# Fitting a nanobody to a helix-and-loop site on a DUF1566 protein

A site made of helices, loops and strands, with charged groups scattered among nonpolar ones, poses a problem of balance. A binder must cover the nonpolar patches while compensating the polar groups it takes away from water. Here the site belonged to a DUF1566 domain-containing protein from an unclassified Herbaspirillum, and the binder was a nanobody. All structures and binding effects were computed, and would need to be confirmed by experiment.

Target sequence: MILLDKMPVAIGHGERYAGLILGTGEHRSHHVILLPGEASRVSWQAAHQWSLERGGDLPTRRELALLLANRRECFQEGCYWSGEKFSIDSLYAWNQFFCTGTQYNDHVSNSMMARAIRRVAVDE

Starting nanobody: QLQLVESGGGLVQAGGSMRLSCAASGSIDFYFMGWHRQAPGKQRELVAAIKFEATKYDDSVKGRFTISRDNTKNTVYLQMNSLKVEDTAVYYCARSEGINVTNPYWGQGTQVTVSS

Backbone model:
């Protein structure tokens, strides 16, 4: 059992540590840090641009699941965009409903909420 | 192993244009791709970044530089217009999982020199 008595990475003002995503293949393991602020009523493309302007990115589906587990208190009950397009139809992108944790794909023109994260690679 | 190879640098007159290319040995679709530059005696700084259709530019280059990509060629471009002497630097291509991560994958760099 590993007990953490300090944050494993530096956390800035208004940021929240959300946990670790284990790497697969060419993706390195990384820490996920939730950035302050929220976008409301945004399309997928607007959400992506908003997140970039905050110095972050939209979460992946795995990162949204991690956020549900560790930082649910930081989200409203509603759908939040992921950064992942639907593999079969690029007019659709994934999102997560934070009430239940269910992940849906919806047309990129739909209006949803967004929050941004940043990633800190594990040194290895 | 991912390789990033920059090309297109060289000498150009102030006011001129130049296009840099960065060929990746693997997919770029899901990653931030970016251009950074490092002038002599200065820290490496972000110039432009792109992921899908979203872009971000340093204020010093907005309106003059355009980042773009061609996913079928796994290549990222930086179109540099209205070049100034202060744009002189080594330009590095980067692939990362975030815009401000500490450990991106770097190319070897290409020199851009703007003469007055």
């Amino acid at each position: 059992m590993i007990l953490l008595d300090k944050m494993p990475v530096a956390i800035g003002h208004g940021e929240r540590y959300a946990g670790l995503i284990l790497g697969t293949g060419e993706h390195r393991s990384h820490h996920v840090i939730l950035l302050p602020g929220e976008a409301s009523r945004v399309s997928w493309q607007a959400a992506h641009q908003w997140s970039l302007e905050r110095g972050g990115d939209l979460p992946t589906r795995r990162e949204l699941a991690l956020l549900l587990a560790n930082r649910r208190e930081c989200f409203q009950e509603g759908c939040y965009w992921s950064g992942e397009k639907f593999s079969i139809d690029s007019l659709y992108a994934w999102n997560q409903f934070f009430c239940t944790g269910t992940q849906y794909n919806d047309h990129v023109s739909n209006s949803m909420m967004a929050r941004a994260i940043r990633r800190v690679a594990v040194d290895e | 192993q991912l390789q990033l190879v920059e090309s297109g640098g060289g000498l150009v007159q102030a006011g001129g244009s130049m296009r840099l290319s960065c060929a990746a040995s693997g997919s770029i679709d899901f990653y931030f791709m970016g251009w950074h530059r490092q002038a002599p005696g200065k820290q490496r700084e972000l110039v432009a970044a792109i992921k899908f259709e979203a872009t971000k530019y340093d204020d010093s280059v907005k309106g003059r530089f355009t980042i773009s990509r061609d996913n079928t060629k796994n290549t990222v471009y930086l179109q540099m217009n209205s070049l100034k002497v202060e744009d002189t630097a080594v330009y590095y291509c980067a692939r990362s999982e975030g815009i401000n991560v500490t450990n991106p994958y770097w190319g070897q760099g290409t020199q851009v020199t703007v003469s007055s």

Residues are numbered sequentially along each chain, without an antibody numbering scheme.

## Trial 1: F52->W

The first change enlarged F52 in CDR2, whose contacts were unknown because the starting nanobody could not be placed reliably. Predicted stability was essentially unchanged, and the starting design remained the current lead. The tryptophan lay against target W44 and H48, with no evident advantage.

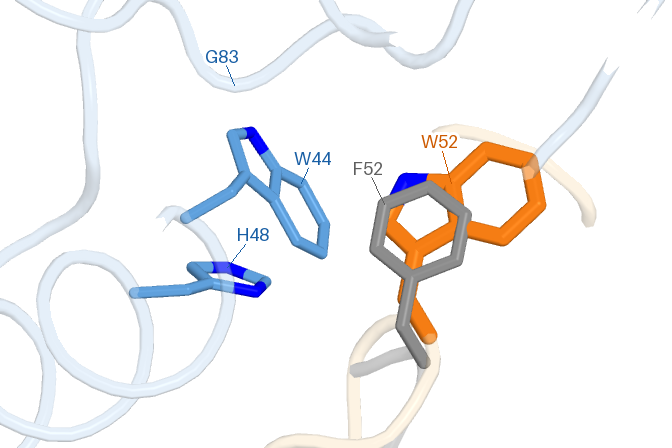
F52->W near target W44, H48 and G83, with the old side chain gray, the new one orange and target residues blue. The close-ups each come from a single predicted structure, whose polar contacts are dashed; the text goes by what most predictions agree on, which may be fewer bonds.

## Trial 2: Y31->F

Y31 in CDR1, likewise without assignable contacts, lost its hydroxyl. This was predicted to stabilize the complex, and the variant became the current lead. F31 rested against target E26 and H27, where a plain ring may have been cheaper to bury than a phenol.

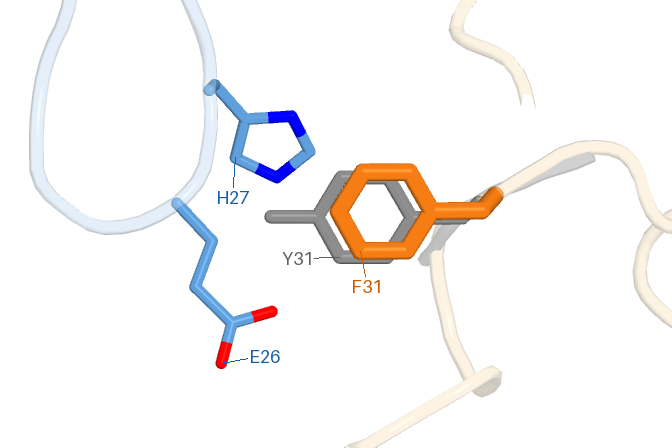
Y31->F beside target E26 and H27.

## Trial 3: I99->L

In CDR3, I99 lay against target L52 and G55 and was exchanged for its isomer leucine. The change was predicted to be neutral and was not kept. Leucine covered the same residues, suggesting that side-chain branching mattered little.

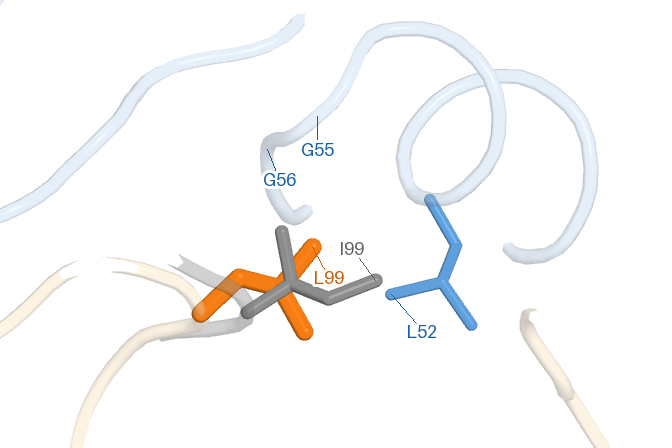
I99->L with target L52, G55 and G56.

## Trial 4: F30->T

Threonine replaced F30, a CDR1 residue that only grazed target H27. A more stable complex was predicted, and T30 joined the current lead. It too just brushed H27, while the backbone of binder E53 gained a hydrogen bond to target Q45. The benefit may have been indirect, since the local contacts did not explain it.

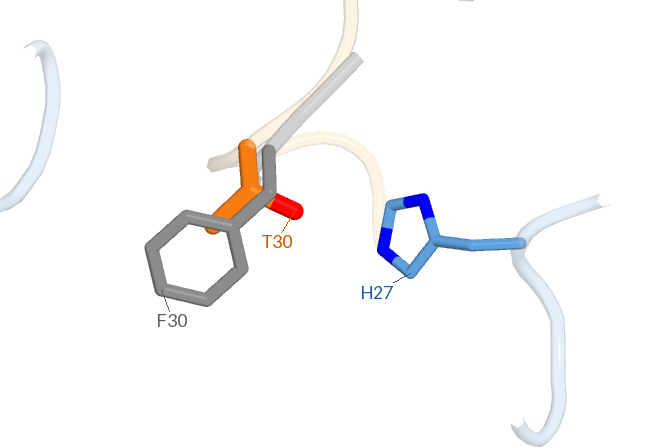
F30->T next to target H27.

## Trial 5: I99->S

Binder I99, still against target L52 and G55, was shortened to serine. This was predicted to destabilize the complex, so isoleucine stayed. Serine made only glancing contact with target L52, G55 and G56. In this background it apparently gave up nonpolar packing without a polar interaction in return.

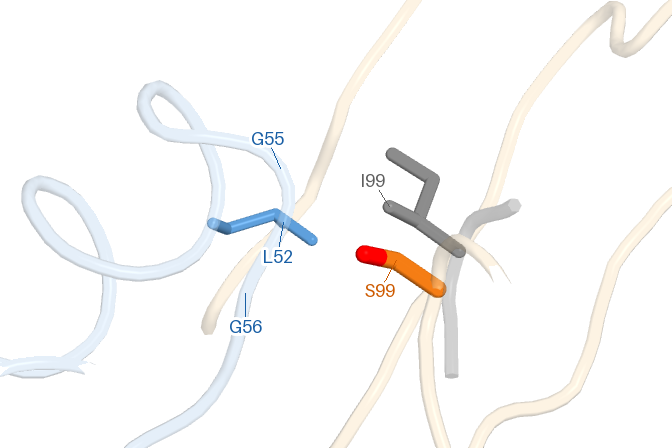
I99->S near target L52, G55 and G56.

## Trial 6: I99->S and N100->R

The same replacement of I99 was paired with arginine at neighboring N100, which had no lasting target contact. The pair was predicted to destabilize the complex and was set aside. S99 and R100 hydrogen-bonded to the backbone of target G56 and G55, respectively. These bonds may not have repaid the lost packing and the approach of R100 to the positive target R118.

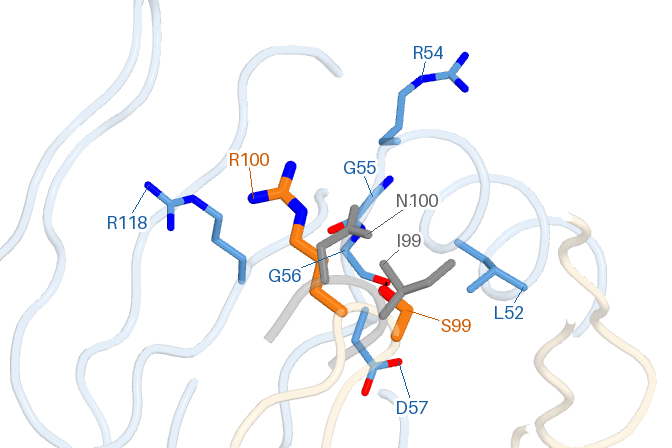
I99->S and N100->R among target L52, G55, G56 and R118.

## Trial 7: K51->Y and R95->Y

Binder K51 leaned on target D57 and formed a salt bridge with it, close to the like-charged target R119, while binder R95 paired with target E26. Both became tyrosine. The changes were predicted to destabilize the complex severely and were dropped. No reliable binding geometry remained, plausibly because neutral rings could replace neither salt bridge.

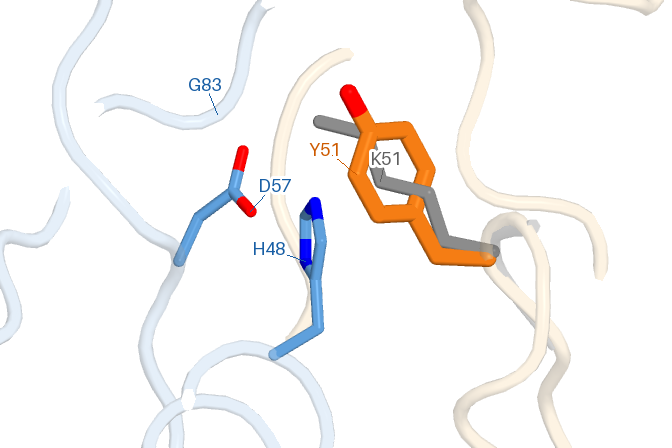
K51->Y, overlaid on the earlier design's pose, with target H48, D57 and G83.

## Trial 8: K56->Y and R95->S

Tyrosine replaced binder K56, which lay on target L52, and serine replaced R95, the partner of target E26. Strong destabilization was predicted, leaving the current lead in place. The variant could not be positioned with confidence. Losing the salt bridge was a likely cause, although the change at 56 may have contributed.

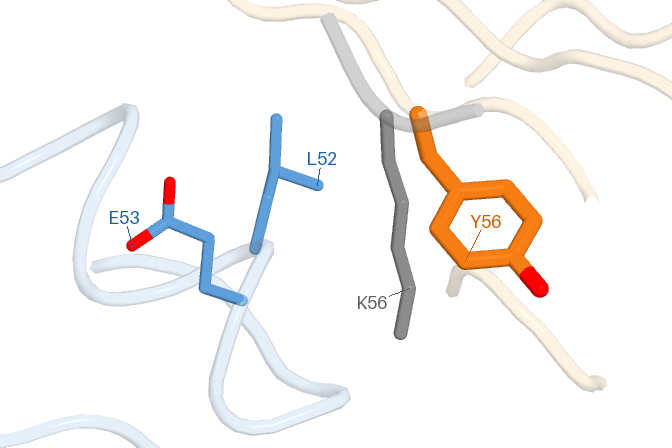
K56->Y beside target L52 and E53.

## Trial 9: F31->I and E53->D

Binder F31, against target E26 and H27, became isoleucine, and binder E53, whose backbone bonded to target Q45, became aspartate. Together they were predicted to destabilize the complex greatly, and neither was retained. The binding mode became uncertain. A branched chain may have substituted poorly for the flat ring, but the two effects could not be separated.

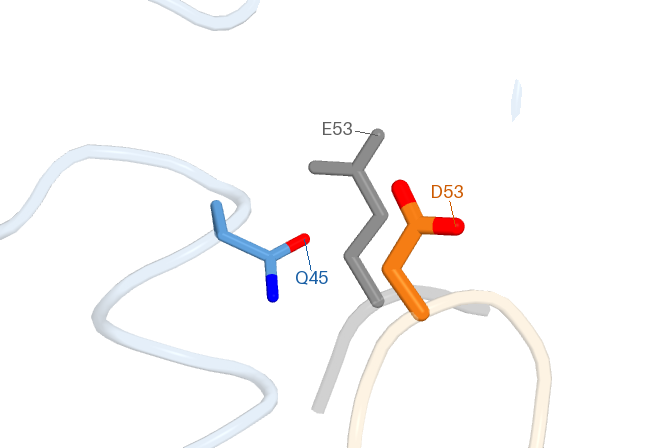
Binder E53->D near target Q45.

## Trial 10: T55->L and N103->D

Binder T55 and N103, hydrogen-bonded through their backbones to target Q49 and R28 respectively, became leucine and aspartate. The complex was predicted to be less stable, and the pair was discarded. Both bonds survived, D103 added a salt bridge to target R28, and binder E53 settled against target Q45. These contacts left the decline unexplained.

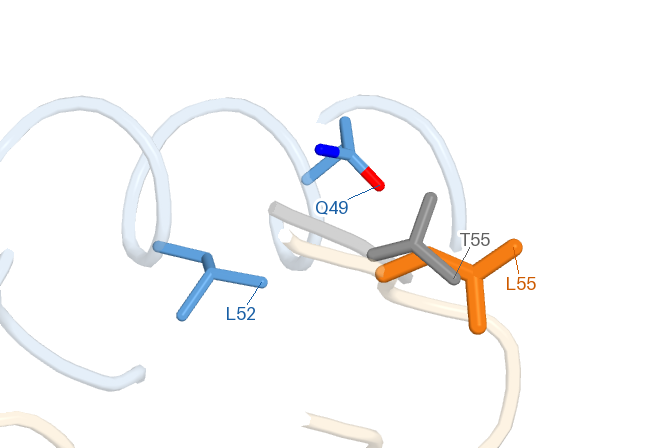
T55->L with target Q49 and L52.

## Trial 11: F32->Y

A hydroxyl was added to F32, the CDR1 ring covering target L52 and D57. It was predicted to destabilize the complex, so phenylalanine remained. Tyrosine preserved the packing and hydrogen-bonded to D57. That bond perhaps returned less than it cost to strip water from the hydroxyl and carboxylate.

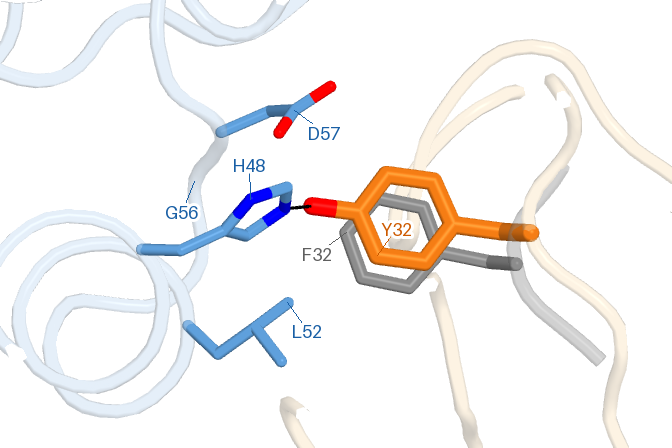
F32->Y among target H48, L52, G56 and D57.

## Trial 12: F52->S and R95->V

Binder F52, resting on target W44 and H48, became serine, while R95, paired with target E26, became valine. A large loss of stability was predicted, and the variant was abandoned. It had no dependable placement. Removing an aromatic contact, a salt bridge or both could have been responsible.

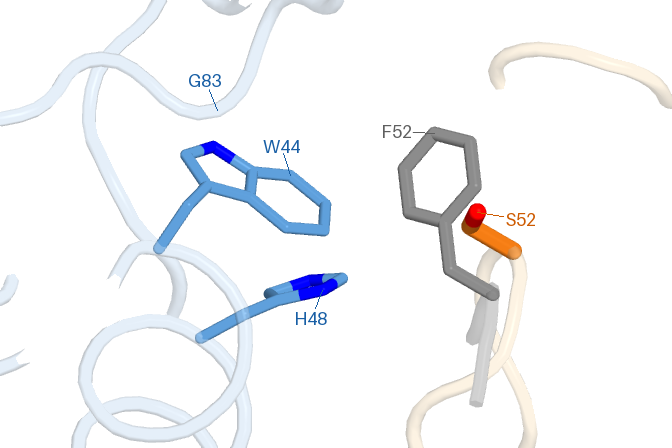
F52->S near target W44, H48 and G83.

## Trial 13: E97->D

E97 in CDR3 touched and hydrogen-bonded to target H27, bonded to the backbone of target R28, and reached target R119 through its own backbone. Shortening it to aspartate left predicted stability about level, and glutamate stayed. D97 kept the bonds to H27 and R119, suggesting that the other contacts added little on balance.

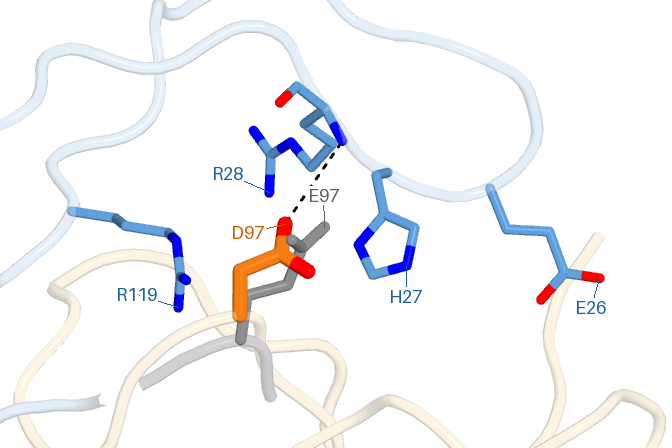
E97->D with target E26, H27, R28 and R119.

## Trial 14: F32->W

Tryptophan took the place of binder F32, which lay over target L52 and D57. This single change was predicted to destabilize the complex sharply and was rejected. No trustworthy arrangement emerged, possibly because the double ring was too bulky for the space.

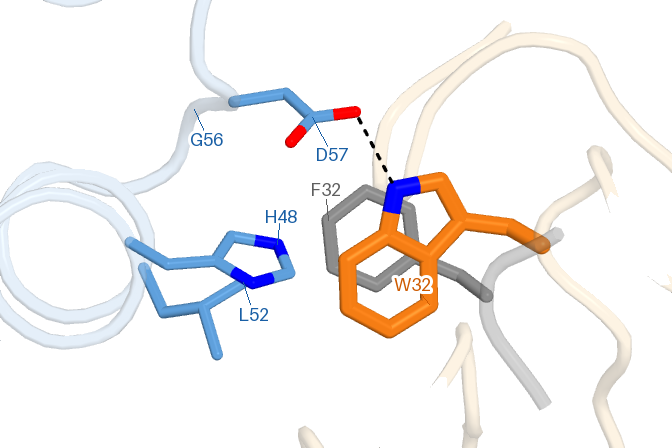
F32->W beside target H48, L52, G56 and D57.

## Trial 15: F52->Y

Binder F52, against target W44 and H48, became tyrosine. The change was predicted neither to stabilize nor to destabilize the complex appreciably, and was not adopted. Y52 kept both contacts and reached target K85, while binder E53 lost its backbone bond to target Q45. The position seemed to accept all three aromatic residues tried.

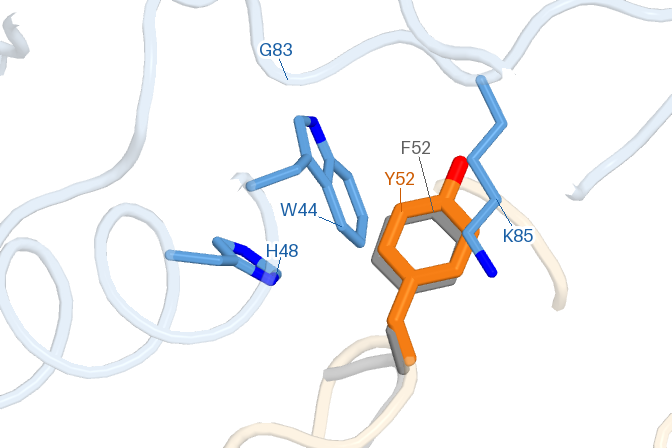
F52->Y with target W44, H48, G83 and K85.

## Trial 16: N100->R and V101->F

In CDR3, arginine replaced N100, which lacked a steady partner, and phenylalanine replaced V101, which skimmed target R119. The combination was predicted to stabilize the complex and became the current lead.

R100 hydrogen-bonded to the backbone of target G55 and lay against target R118 despite their like charges, while F101 made no persistent contact. The backbone of binder S27 gained a bond to target E26, and binder I99 reached target G56. Binder K51 and K56 lost their packing, and binder E53 its bond to target Q45. The interface seemed to have resettled, and neither change could be credited alone.

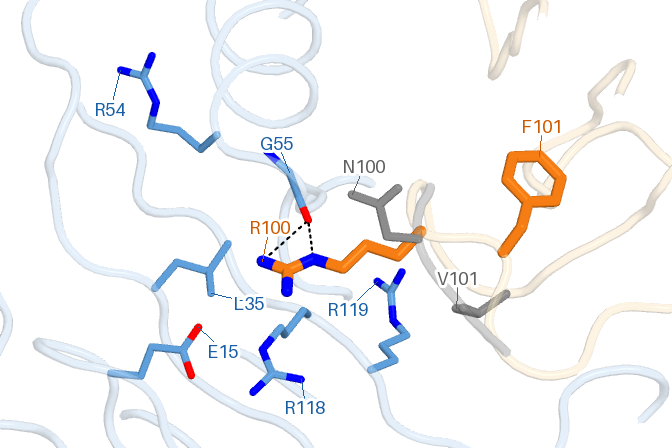
N100->R and V101->F near target R54, G55, R118 and R119.

## Trial 17: F32->Y and R95->K

Binder F32, on target L52 and D57, became tyrosine, and R95, bridged to target E26, became lysine. The pair was predicted to destabilize the complex heavily and was not kept. Yet K95 preserved the salt bridge, Y32 added a bond to D57, and binder Y105 met target R28. The hydroxyl may again have been costly, and lysine may have imitated arginine's geometry poorly.

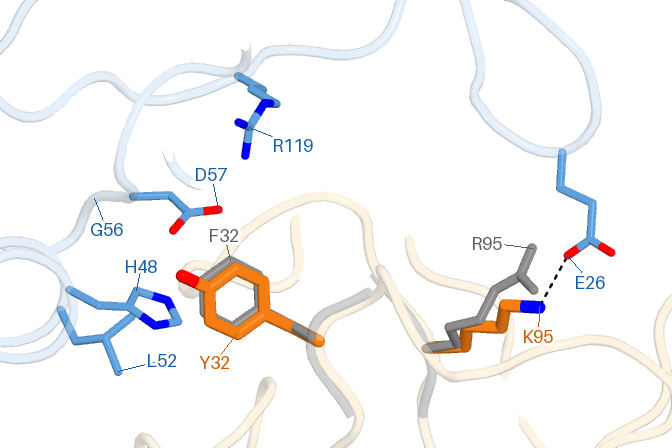
F32->Y and R95->K with target E26, L52 and D57.

## Trial 18: F32->Y and N103->D

The same change at F32 accompanied aspartate at binder N103, which hydrogen-bonded to target D123 and, through its backbone, to target R28. Predicted stability fell steeply, and the current lead stood. Y32 bonded to target H48, D57 and the G56 backbone, but D103 lost the bond to D123, perhaps through charge repulsion. Binder S27 and T30 also lost bonds to target E26 and H27, suggesting a disturbed CDR1.

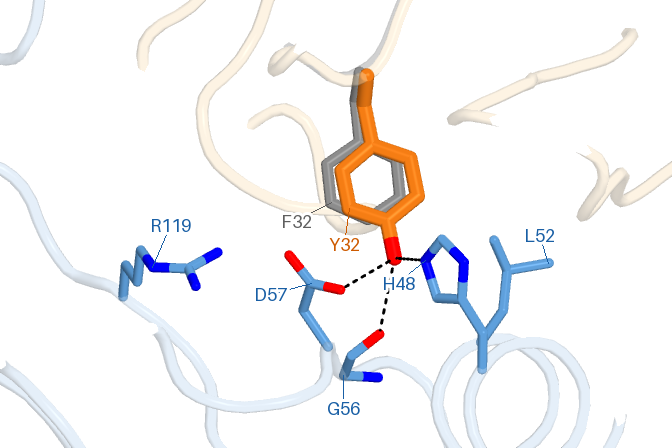
F32->Y among target H48, L52, G56, D57 and R119.

## Trial 19: E97->D and I99->S

Binder E97, engaged with target H27, R28 and R119, became aspartate, and I99, covering target L52, G55 and G56, became serine. These changes were predicted to stabilize the complex and were carried forward.

D97 kept the bonds to H27 and R119 and formed a salt bridge with R28, while S99 bonded to the backbone of G55 and G56. Binder K51 and K56 regained their packing, although binder S27 lost its bond to target E26, binder E53 a salt bridge to target K85, and binder R100 its packing on target R118. Neither change had helped alone earlier, so the benefit probably depended on their pairing, on R100 and F101, or on both.

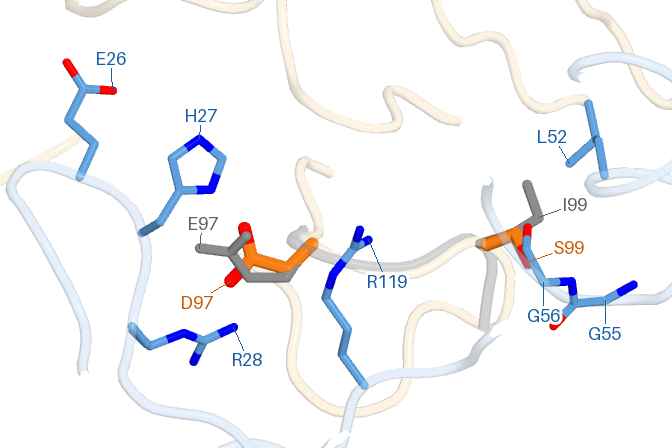
E97->D and I99->S with target H27, R28, G55, G56 and R119.

## What the target asks of a binder

The best design came from trial 19 and carried F30->T, Y31->F, E97->D, I99->S, N100->R and V101->F. Its complex was predicted to be far more stable than the starting one, with moderate confidence in the modelled interface.

Final nanobody: QLQLVESGGGLVQAGGSMRLSCAASGSIDTFFMGWHRQAPGKQRELVAAIKFEATKYDDSVKGRFTISRDNTKNTVYLQMNSLKVEDTAVYYCARSDGSRFTNPYWGQGTQVTVSS

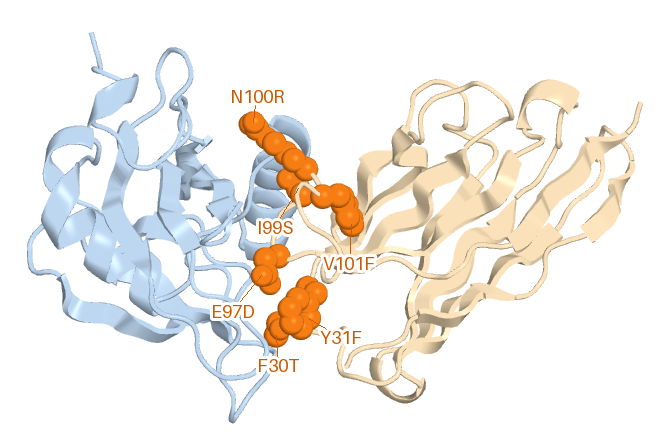
The whole final complex, with the target pale blue, the binder pale orange and side chains that differ from the start as orange spheres.

The predictions favored three aromatic contacts: phenylalanine at binder 31 against target E26 and H27, phenylalanine at 32 against target L52 and D57, and phenylalanine, tyrosine or tryptophan at 52 against target W44 and H48. Beside them, binder K51 and R95 paired with target D57 and E26. Every variant lacking R95 fared much worse, although each also carried a second change.

Elsewhere they favored polar groups. Threonine at binder 30 ended up hydrogen-bonded to target H27. In CDR3, D97 engaged target H27, R28 and R119, while S99 and R100 bonded to the backbone of the target's G55–G56 loop. These three are best treated as a set with F101.

The predictions argued against a hydroxyl or a larger ring at binder 32, against giving up the K51 and R95 salt bridges, and against serine at 99 on its own. An added hydrogen bond or salt bridge did not by itself ensure a gain in predicted stability.